# Fitting a nanobody to a clostridial DUF5348 protein

The surface this nanobody covered had two parts: a helical face rich in glutamate and aspartate, and a neighbouring stretch of strands and loops dotted with tyrosines. It belonged to a DUF5348 domain-containing protein from Clostridium. Every structure and outcome here was computed, so statements about binding are predictions with no measurements behind them.

The target: MNKKYIKAKLTTEKTLGMLNNIRKIASVYEFEDKQVYKALENVIESIEDFINEIEYYSKSAEVGKLYINSNGRYELNSKELYSGYPIEVYNEEYGEWNAGRIEYSNKYGGYYFYNCDEEHFALNDGMKARIRG

The starting nanobody: QVQLQESGGGLVQAGGSLRLSCAASGTGFPIHRMGWYRQAPGKEREFVATIGRTGRTDYADSVKGRFTISRDNAKNTVYLQMNSLKPEDTAVYYCAVTSGYYGAFGWKLPYWGQGTQVTVSS

The predicted pose of the binder on its target:
């Protein structure tokens, strides 16, 4: 990941602190206050999303293959994965990594890849995946 | 540390409705993303719905059109309106924090409450 994103994260964290302080004390009695406060909430949420993305993708990736264990949960390199756990899965057809998380649903027959950008799909033994830590 | 308190569970007939609530305490700010997971006996915990601070929602396919997630940021509380309930919806429902500002909290996410039982009889 480009080092400039780490700089951006540090700068943005300072700004987030300042905006949160303003949000804590800002008046919302007038119509105009309510509109601007709503806009401020949107900006803060976007800033938090940005910081979270940089923090996650700054972590080292550990690549392996998914295998289901005796508890009915998938493991990657002996690490058990649970609902909500962020993972990336390699699409062999297109030679691309997909970002998302592991989730559970009967619709998919159990654990599946919740794809944030594309169609979700069931997980299977031997799928190439990676986790960050 | 944030504390999550679920309420509103109970016994209801198929086709009925329930409204779950989850109040968050231990933080001075509205939590970034909150949601609901559920776990039926002998099953793994499954995703139900999430909502961001500004009201952006995401739903599991199995509940779309029947369940509605909402929140009240002033109360730091999230709600799950469950309509057209089916026996398959029977589970312990867990309130969850699914996203938050890094550096401020250090949470292991998802962070779950203790749960509230929902039982749908046929």
């Amino acid at each position: 990941m480009n080092k400039k994103y780490i700089k951006a994260k540090l700068t943005t964290e300072k700004t987030l602190g300042m905006l949160n302080n303003i949000r804590k004390i800002a008046s919302v009695y007038e119509f105009e206050d309510k509109q601007v406060y709503k806009a401020l909430e949107n900006v803060i949420e976007s800033i938090e999303d940005f910081i979270n993305e940089i923090e996650y993708y700054s972590k080292s990736a550990e690549v392996g293959k998914l295998y289901i264990n005796s508890n009915g949960r998938y493991e990657l390199n002996s690490k058990e994965l649970y609902s909500g756990y962020p993972i990336e899965v390699y699409n062999e057809e297109y030679g691309e990594w997909n970002a998302g998380r592991i989730e559970y649903s009967n619709k998919y027959g159990g654990y599946y890849f919740y794809n944030c950008d594309e169609e979700h799909f069931a997980l299977n033994d031997g799928m190439k995946a990676r986790i960050r830590g | 540390q944030v504390q999550l308190q679920e309420s509103g569970g109970g016994l209801v007939q198929a086709g009925g409705s329930l409204r779950l609530s989850c109040a968050a305490s231990g933080t001075g700010f509205p939590i970034h993303r909150m949601g609901w997971y559920r776990q039926a006996p002998g099953k793994e915990r499954e995703f139900v719905a999430t909502i961001g601070r500004t009201g952006r929602t995401d739903y599991a396919d199995s509940v779309k059109g029947r369940f509605t997630i909402s929140r009240d940021n002033a109360k730091n509380t999230v709600y799950l309106q469950m309509n057209s309930l089916k026996p398959e919806d029977t589970a312990v429902y867990y309130c969850a924090v699914t996203s938050g500002y890094y550096g401020a909290f250090g949470w292991k996410l998802p962070y779950w409450g203790q749960g509230t039982q929902v039982t749908v009889s046929s």

Numbering ran sequentially along each chain, with no antibody scheme. Each candidate was compared with the parent sequence, the best design up to that point. Swaps always refer to the binder.

## The loops over the helical face

We began with R56E+Y101F, in CDR2 and CDR3. The predicted effect was strongly negative. The binder's R56 had formed salt bridges with target E45 and D49, while its Y101 had rested against target E13, L16, E48 and I51. The candidate had no reliable pose. Putting a glutamate opposite two carboxylates probably turned attraction into repulsion, though the lost tyrosine hydroxyl could also have mattered.

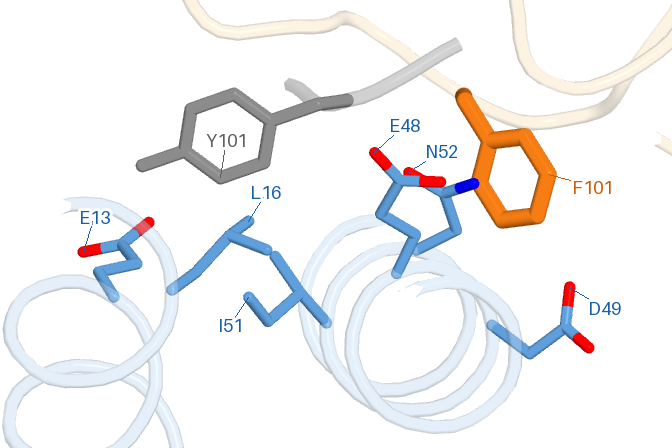
Y101F laid onto the parent's pose near target E13, L16, E48 and I51, with the old side chain gray, the new one orange and target residues blue. These views use one predicted model apiece and draw its polar contacts as dashes; only those that persist from model to model count as bonds in the text.

Next came F29L+P30T, in CDR1, plus Y102S, in CDR3. The predicted effect was neutral, and the parent stayed. Binder position 29 lost its packing on target N20, and the light touches at 30 and 102 vanished or moved. As the pose shifted, binder T54 gained a hydrogen bond to target N42, while binder H32 lost one to target D49. Gains and losses may simply have cancelled.

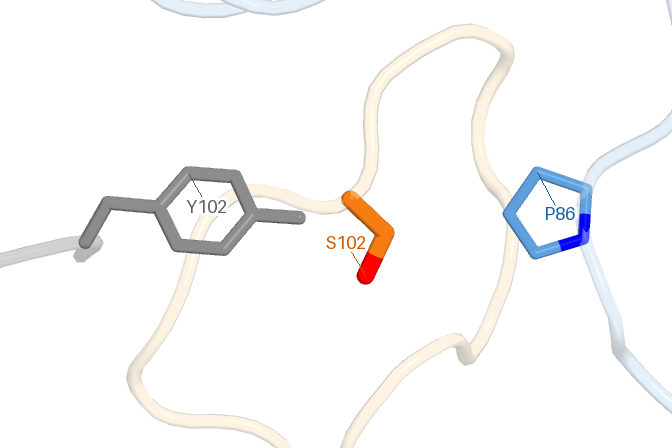
Y102S, with target P86.

For G103R+F105I, both in CDR3, the predicted effect was positive. Neither old residue had held a steady contact. In a shifted pose, the arginine lay against target D49, and the isoleucine packed on target Y56, P86 and G100 while its backbone hydrogen-bonded to target R101. A cation suited the acidic helix and a branched hydrocarbon suited those rings, so either could have helped. This became the parent sequence.

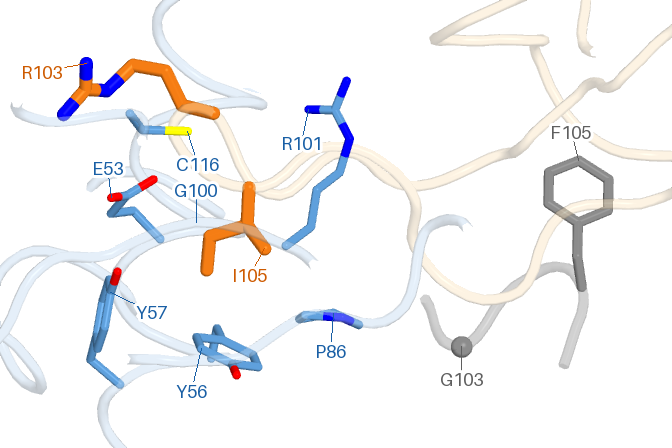
G103R and F105I, with target residues including Y56, P86, G100 and R101.

R56Y+Y101T+G106Y had a large negative predicted effect, and no dependable pose emerged. In the parent, binder R56 had bridged target E45 and D49 and hydrogen-bonded to target S46. Tyrosine could not supply that charge. Binder Y101 had made a backbone hydrogen bond to target N52, and binder G106 had only grazed target R101, so changes in CDR3 may have contributed too.

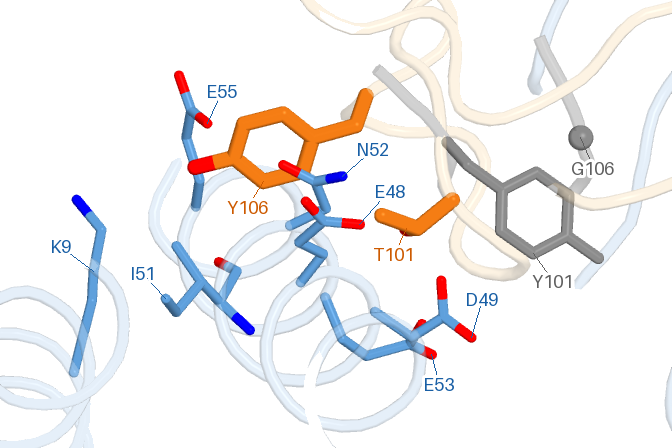
Y101T and G106Y laid onto the parent's pose, near target E48, D49, N52 and E53.

With Y101A+W107Y, two CDR3 side chains shrank, and the predicted effect was negative. The alanine packed on target N52, but the backbone hydrogen bond there was gone. The tyrosine settled against target P86, which tryptophan had only brushed. Nearby, binder Y102 let go of target N52 and Y56, and binder R103 left target D49, suggesting a looser loop overall.

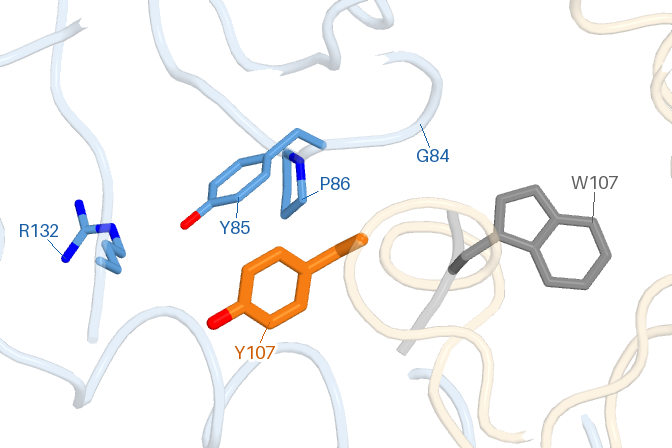
W107Y, with target G84, Y85 and P86.

Then came G52L+R56G+G106F, for which the predicted effect was severely negative. The model found no convincing placement. Glycine removed the arginine's salt bridges to target E45 and D49, while bulky groups replaced binder glycines that had skimmed target E45 and R101. Crowding was possible, but the common thread was that an acid, an aromatic and a glycine at binder position 56 had each accompanied a lost pose.

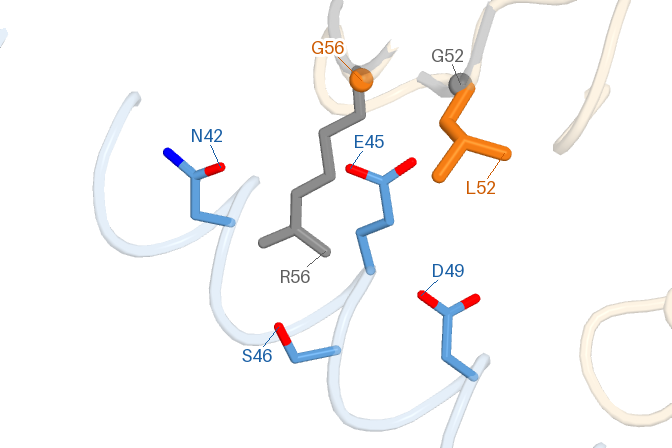
G52L and R56G laid onto the parent's pose, with target N42, E45, S46 and D49.

## Around target E45 and D49

G52S+A104Y+W107Y gave a positive predicted effect and became the parent sequence. Where glycine had barely reached target E45, serine offered the carboxylate a hydrogen bond with little added bulk. Binder Y104 kept the alanine's contact with target C116 and extended to target R101. Binder Y107 lay against target K59, and binder R33 gained a salt bridge to target D49. W107Y had also appeared in a weaker candidate, so its own contribution remained unclear.

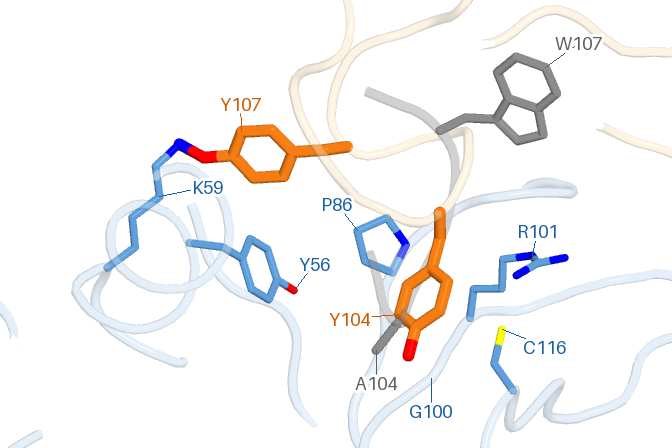
A104Y and W107Y, with target K59, P86, R101 and C116.

The predicted effect of T54L+I105M was strongly negative. Binder T54 had nestled against target E41, N42 and E45, hydrogen-bonding to the latter two, whereas binder I105 by then only grazed target G84. With no trustworthy pose to inspect, the likelier explanation was that leucine brought a larger, greasy group into a polar site and lacked the threonine's hydroxyl.

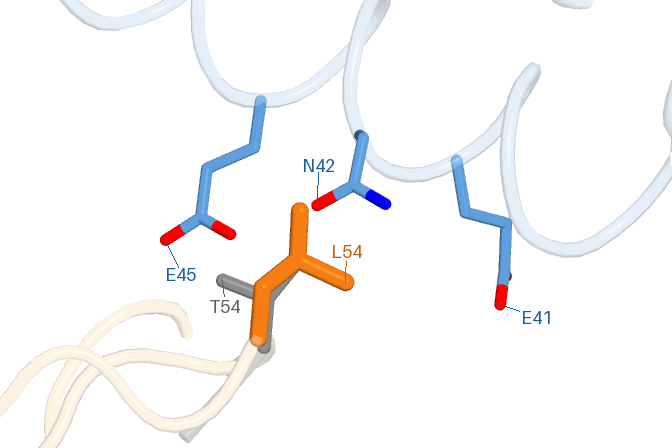
T54L, with target E41, N42 and E45.

For R33M+P110L, in CDR1 and CDR3, the predicted effect came out positive. Methionine gave up the salt bridge to target D49, and position 110 had no steady contact before or after, so the local contacts did not explain the gain. Elsewhere, binder I105 packed on target E53 and Y56, and binder Y107 formed a backbone-to-backbone hydrogen bond with target G84, although some framework contacts dropped away. CDR3 may have seated better. Both swaps were carried forward.

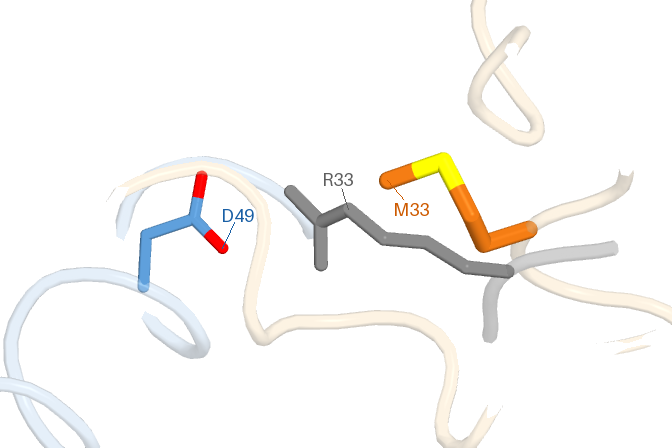
R33M, with target D49.

S52K+T54R+Y107T followed, with a large negative predicted effect. Binder K52 traded the serine's hydrogen bond to target E45 for a salt bridge with target D49. Binder R54 lost the threonine's side-chain hydrogen bonds to target N42 and E45 and came near the like charge of target R23. Binder R53 and R56 lost their bridges to target E41 and E45, respectively. Meanwhile, binder T107 abandoned the tyrosine's contacts with target G84, R101 and E103. Extra positive charge apparently could not make up for a disturbed fit, even on an acidic surface.

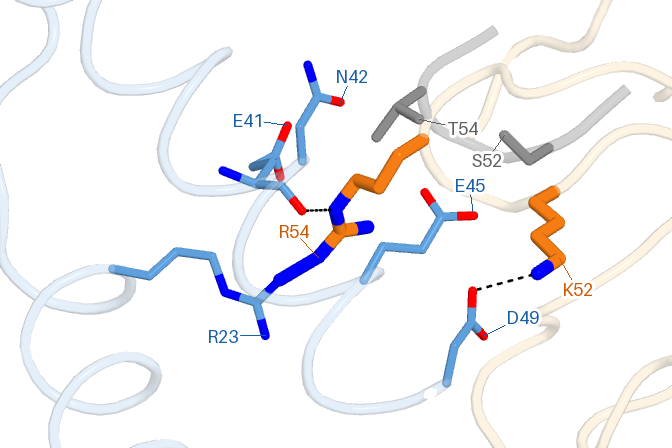
S52K and T54R, with target R23, E41, N42, E45 and D49.

## CDR3 and the framework contacts

P30S+Y101A was predicted to have a neutral effect, leaving the parent in place. Binder position 30 had no steady contact either way, and the alanine lost the tyrosine's packing on target N52. In this parent, that contact seemed to matter little.

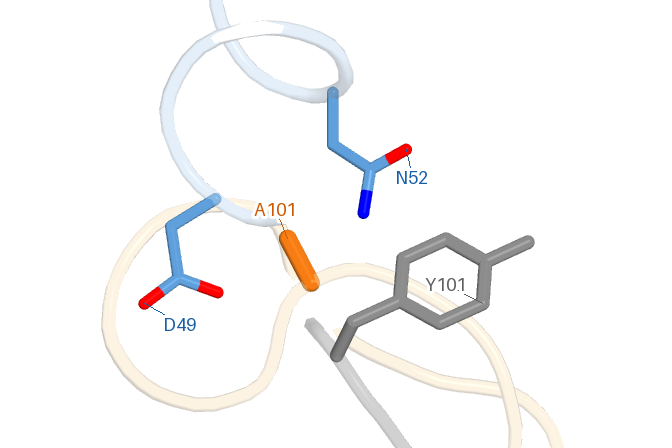
Y101A, with target D49 and N52.

With P30S+Y102G+L109I, the predicted effect was positive, and this became the parent sequence. None of these positions touched the target steadily, before or after. In the framework, binder E46 gained packing and hydrogen bonds with target N106, while binder E44 left target Y111. Binder Y101 now reached target Y56 and K59 as well as N52. Glycine may have let CDR3 bend differently, but the contacts offered no direct explanation.

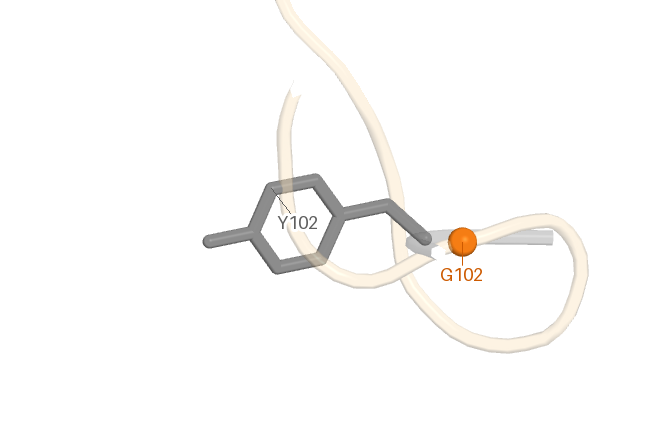
Y102G, with no target residue close enough to be drawn.

Y101A+Y104S produced a strongly negative predicted effect. Binder Y101 had packed on target N52 and Y56 and hydrogen-bonded to target K59, while alanine only brushed target D49 and N52. Binder S104 found hydrogen bonds to target E53 and Y57 but lost the ring's packing on target D49 and C116. Binder E46 also lost contacts with target N106. Y101A had been tolerated earlier, so either that tyrosine had grown more important or the second swap did the damage.

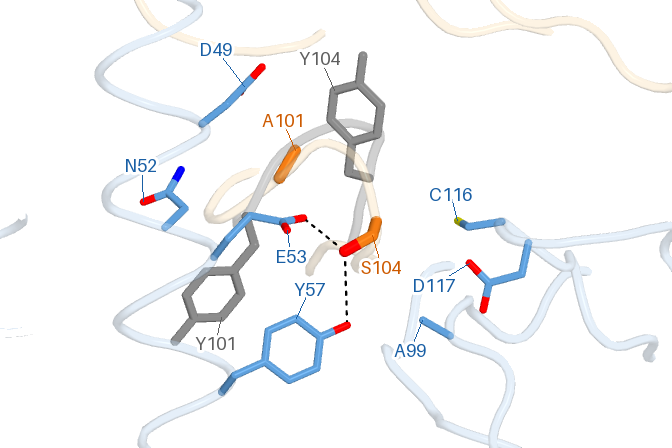
Y101A and Y104S, with target D49, N52, E53, Y57 and C116.

For Y101R+I105V+G106P, the predicted effect was negative by a wide margin. Arginine kept only a faint touch on target N52, and the shorter valine lost the isoleucine's packing on target E53, Y56 and P86. Proline grazed target K59 instead of the glycine's neighbours, target G84, P86 and R101, and may have constrained the loop. Binder E46 again lost its hold on target N106.

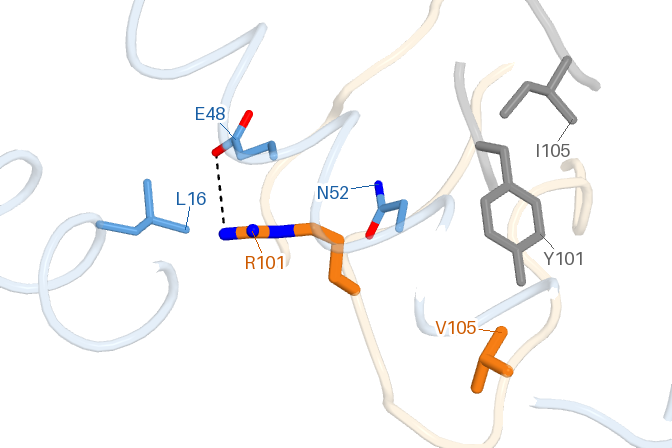
Y101R and I105V, with target L16, E48 and N52.

M33Y+Y101G+I109V had a large negative predicted effect. Binder Y33 added a hydrogen bond to target D49 where methionine had made no steady contact, and position 109 stayed clear of the target. Glycine, however, lost the tyrosine's contacts with target N52, Y56 and K59, and binder E46 once more parted from target N106. The new bond probably could not repay those losses.

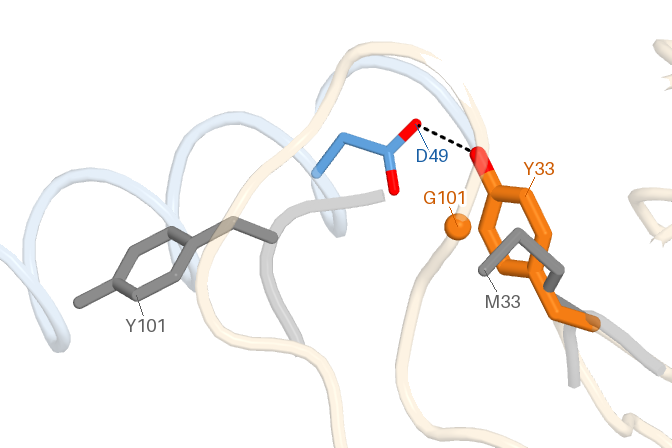
M33Y and Y101G, with target D49.

## What the surface asked for

The best design was the one that added P30S+Y102G+L109I to G103R+F105I, G52S+A104Y+W107Y and R33M+P110L. It was predicted to bind far better than the start, with a confidently modelled interface.

Its sequence: QVQLQESGGGLVQAGGSLRLSCAASGTGFSIHMMGWYRQAPGKEREFVATISRTGRTDYADSVKGRFTISRDNAKNTVYLQMNSLKPEDTAVYYCAVTSGYGRYIGYKILYWGQGTQVTVSS

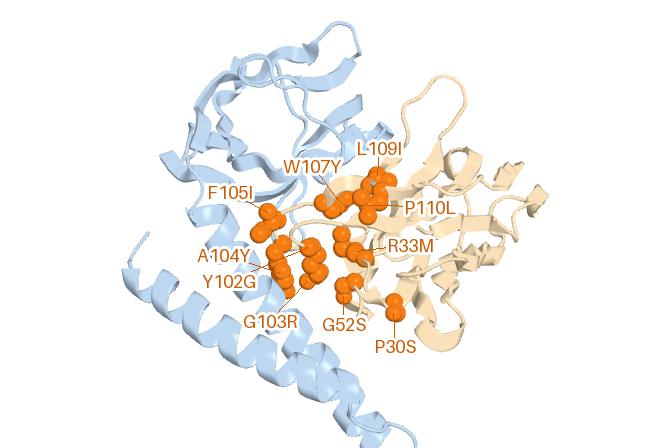
The whole final complex, with the target pale blue, the binder pale orange and side chains that differ from the start as orange spheres.

Because swaps came in groups, no single one was tested alone. On the acidic helix, the predictions favored small hydroxyl side chains at binder positions 52 and 54, bonding to target E45 and, from 54, to target N42. Flanking arginines supplied the charge, with binder R53 bridging target E41 and E48, and binder R56 bridging target E45 and D49.

In CDR3, they favored rings and hydrophobic bulk: binder Y101 against target N52, Y56 and K59, binder R103 and Y104 beside target C116, binder I105 on target Y56 and P86, and binder Y107 along target G84, R101 and E103. The framework completed the interface, with binder E44 bridging target R73, binder F47 lying on target E103 and Y114, and binder E46 hydrogen-bonding to target S105 and N106.

The predictions argued against replacing binder R56, putting large side chains at 52 or 54, or stripping the CDR3 tyrosines and isoleucine once they were seated. In these models, a new salt bridge or hydrogen bond did not pay when the surrounding fit was lost.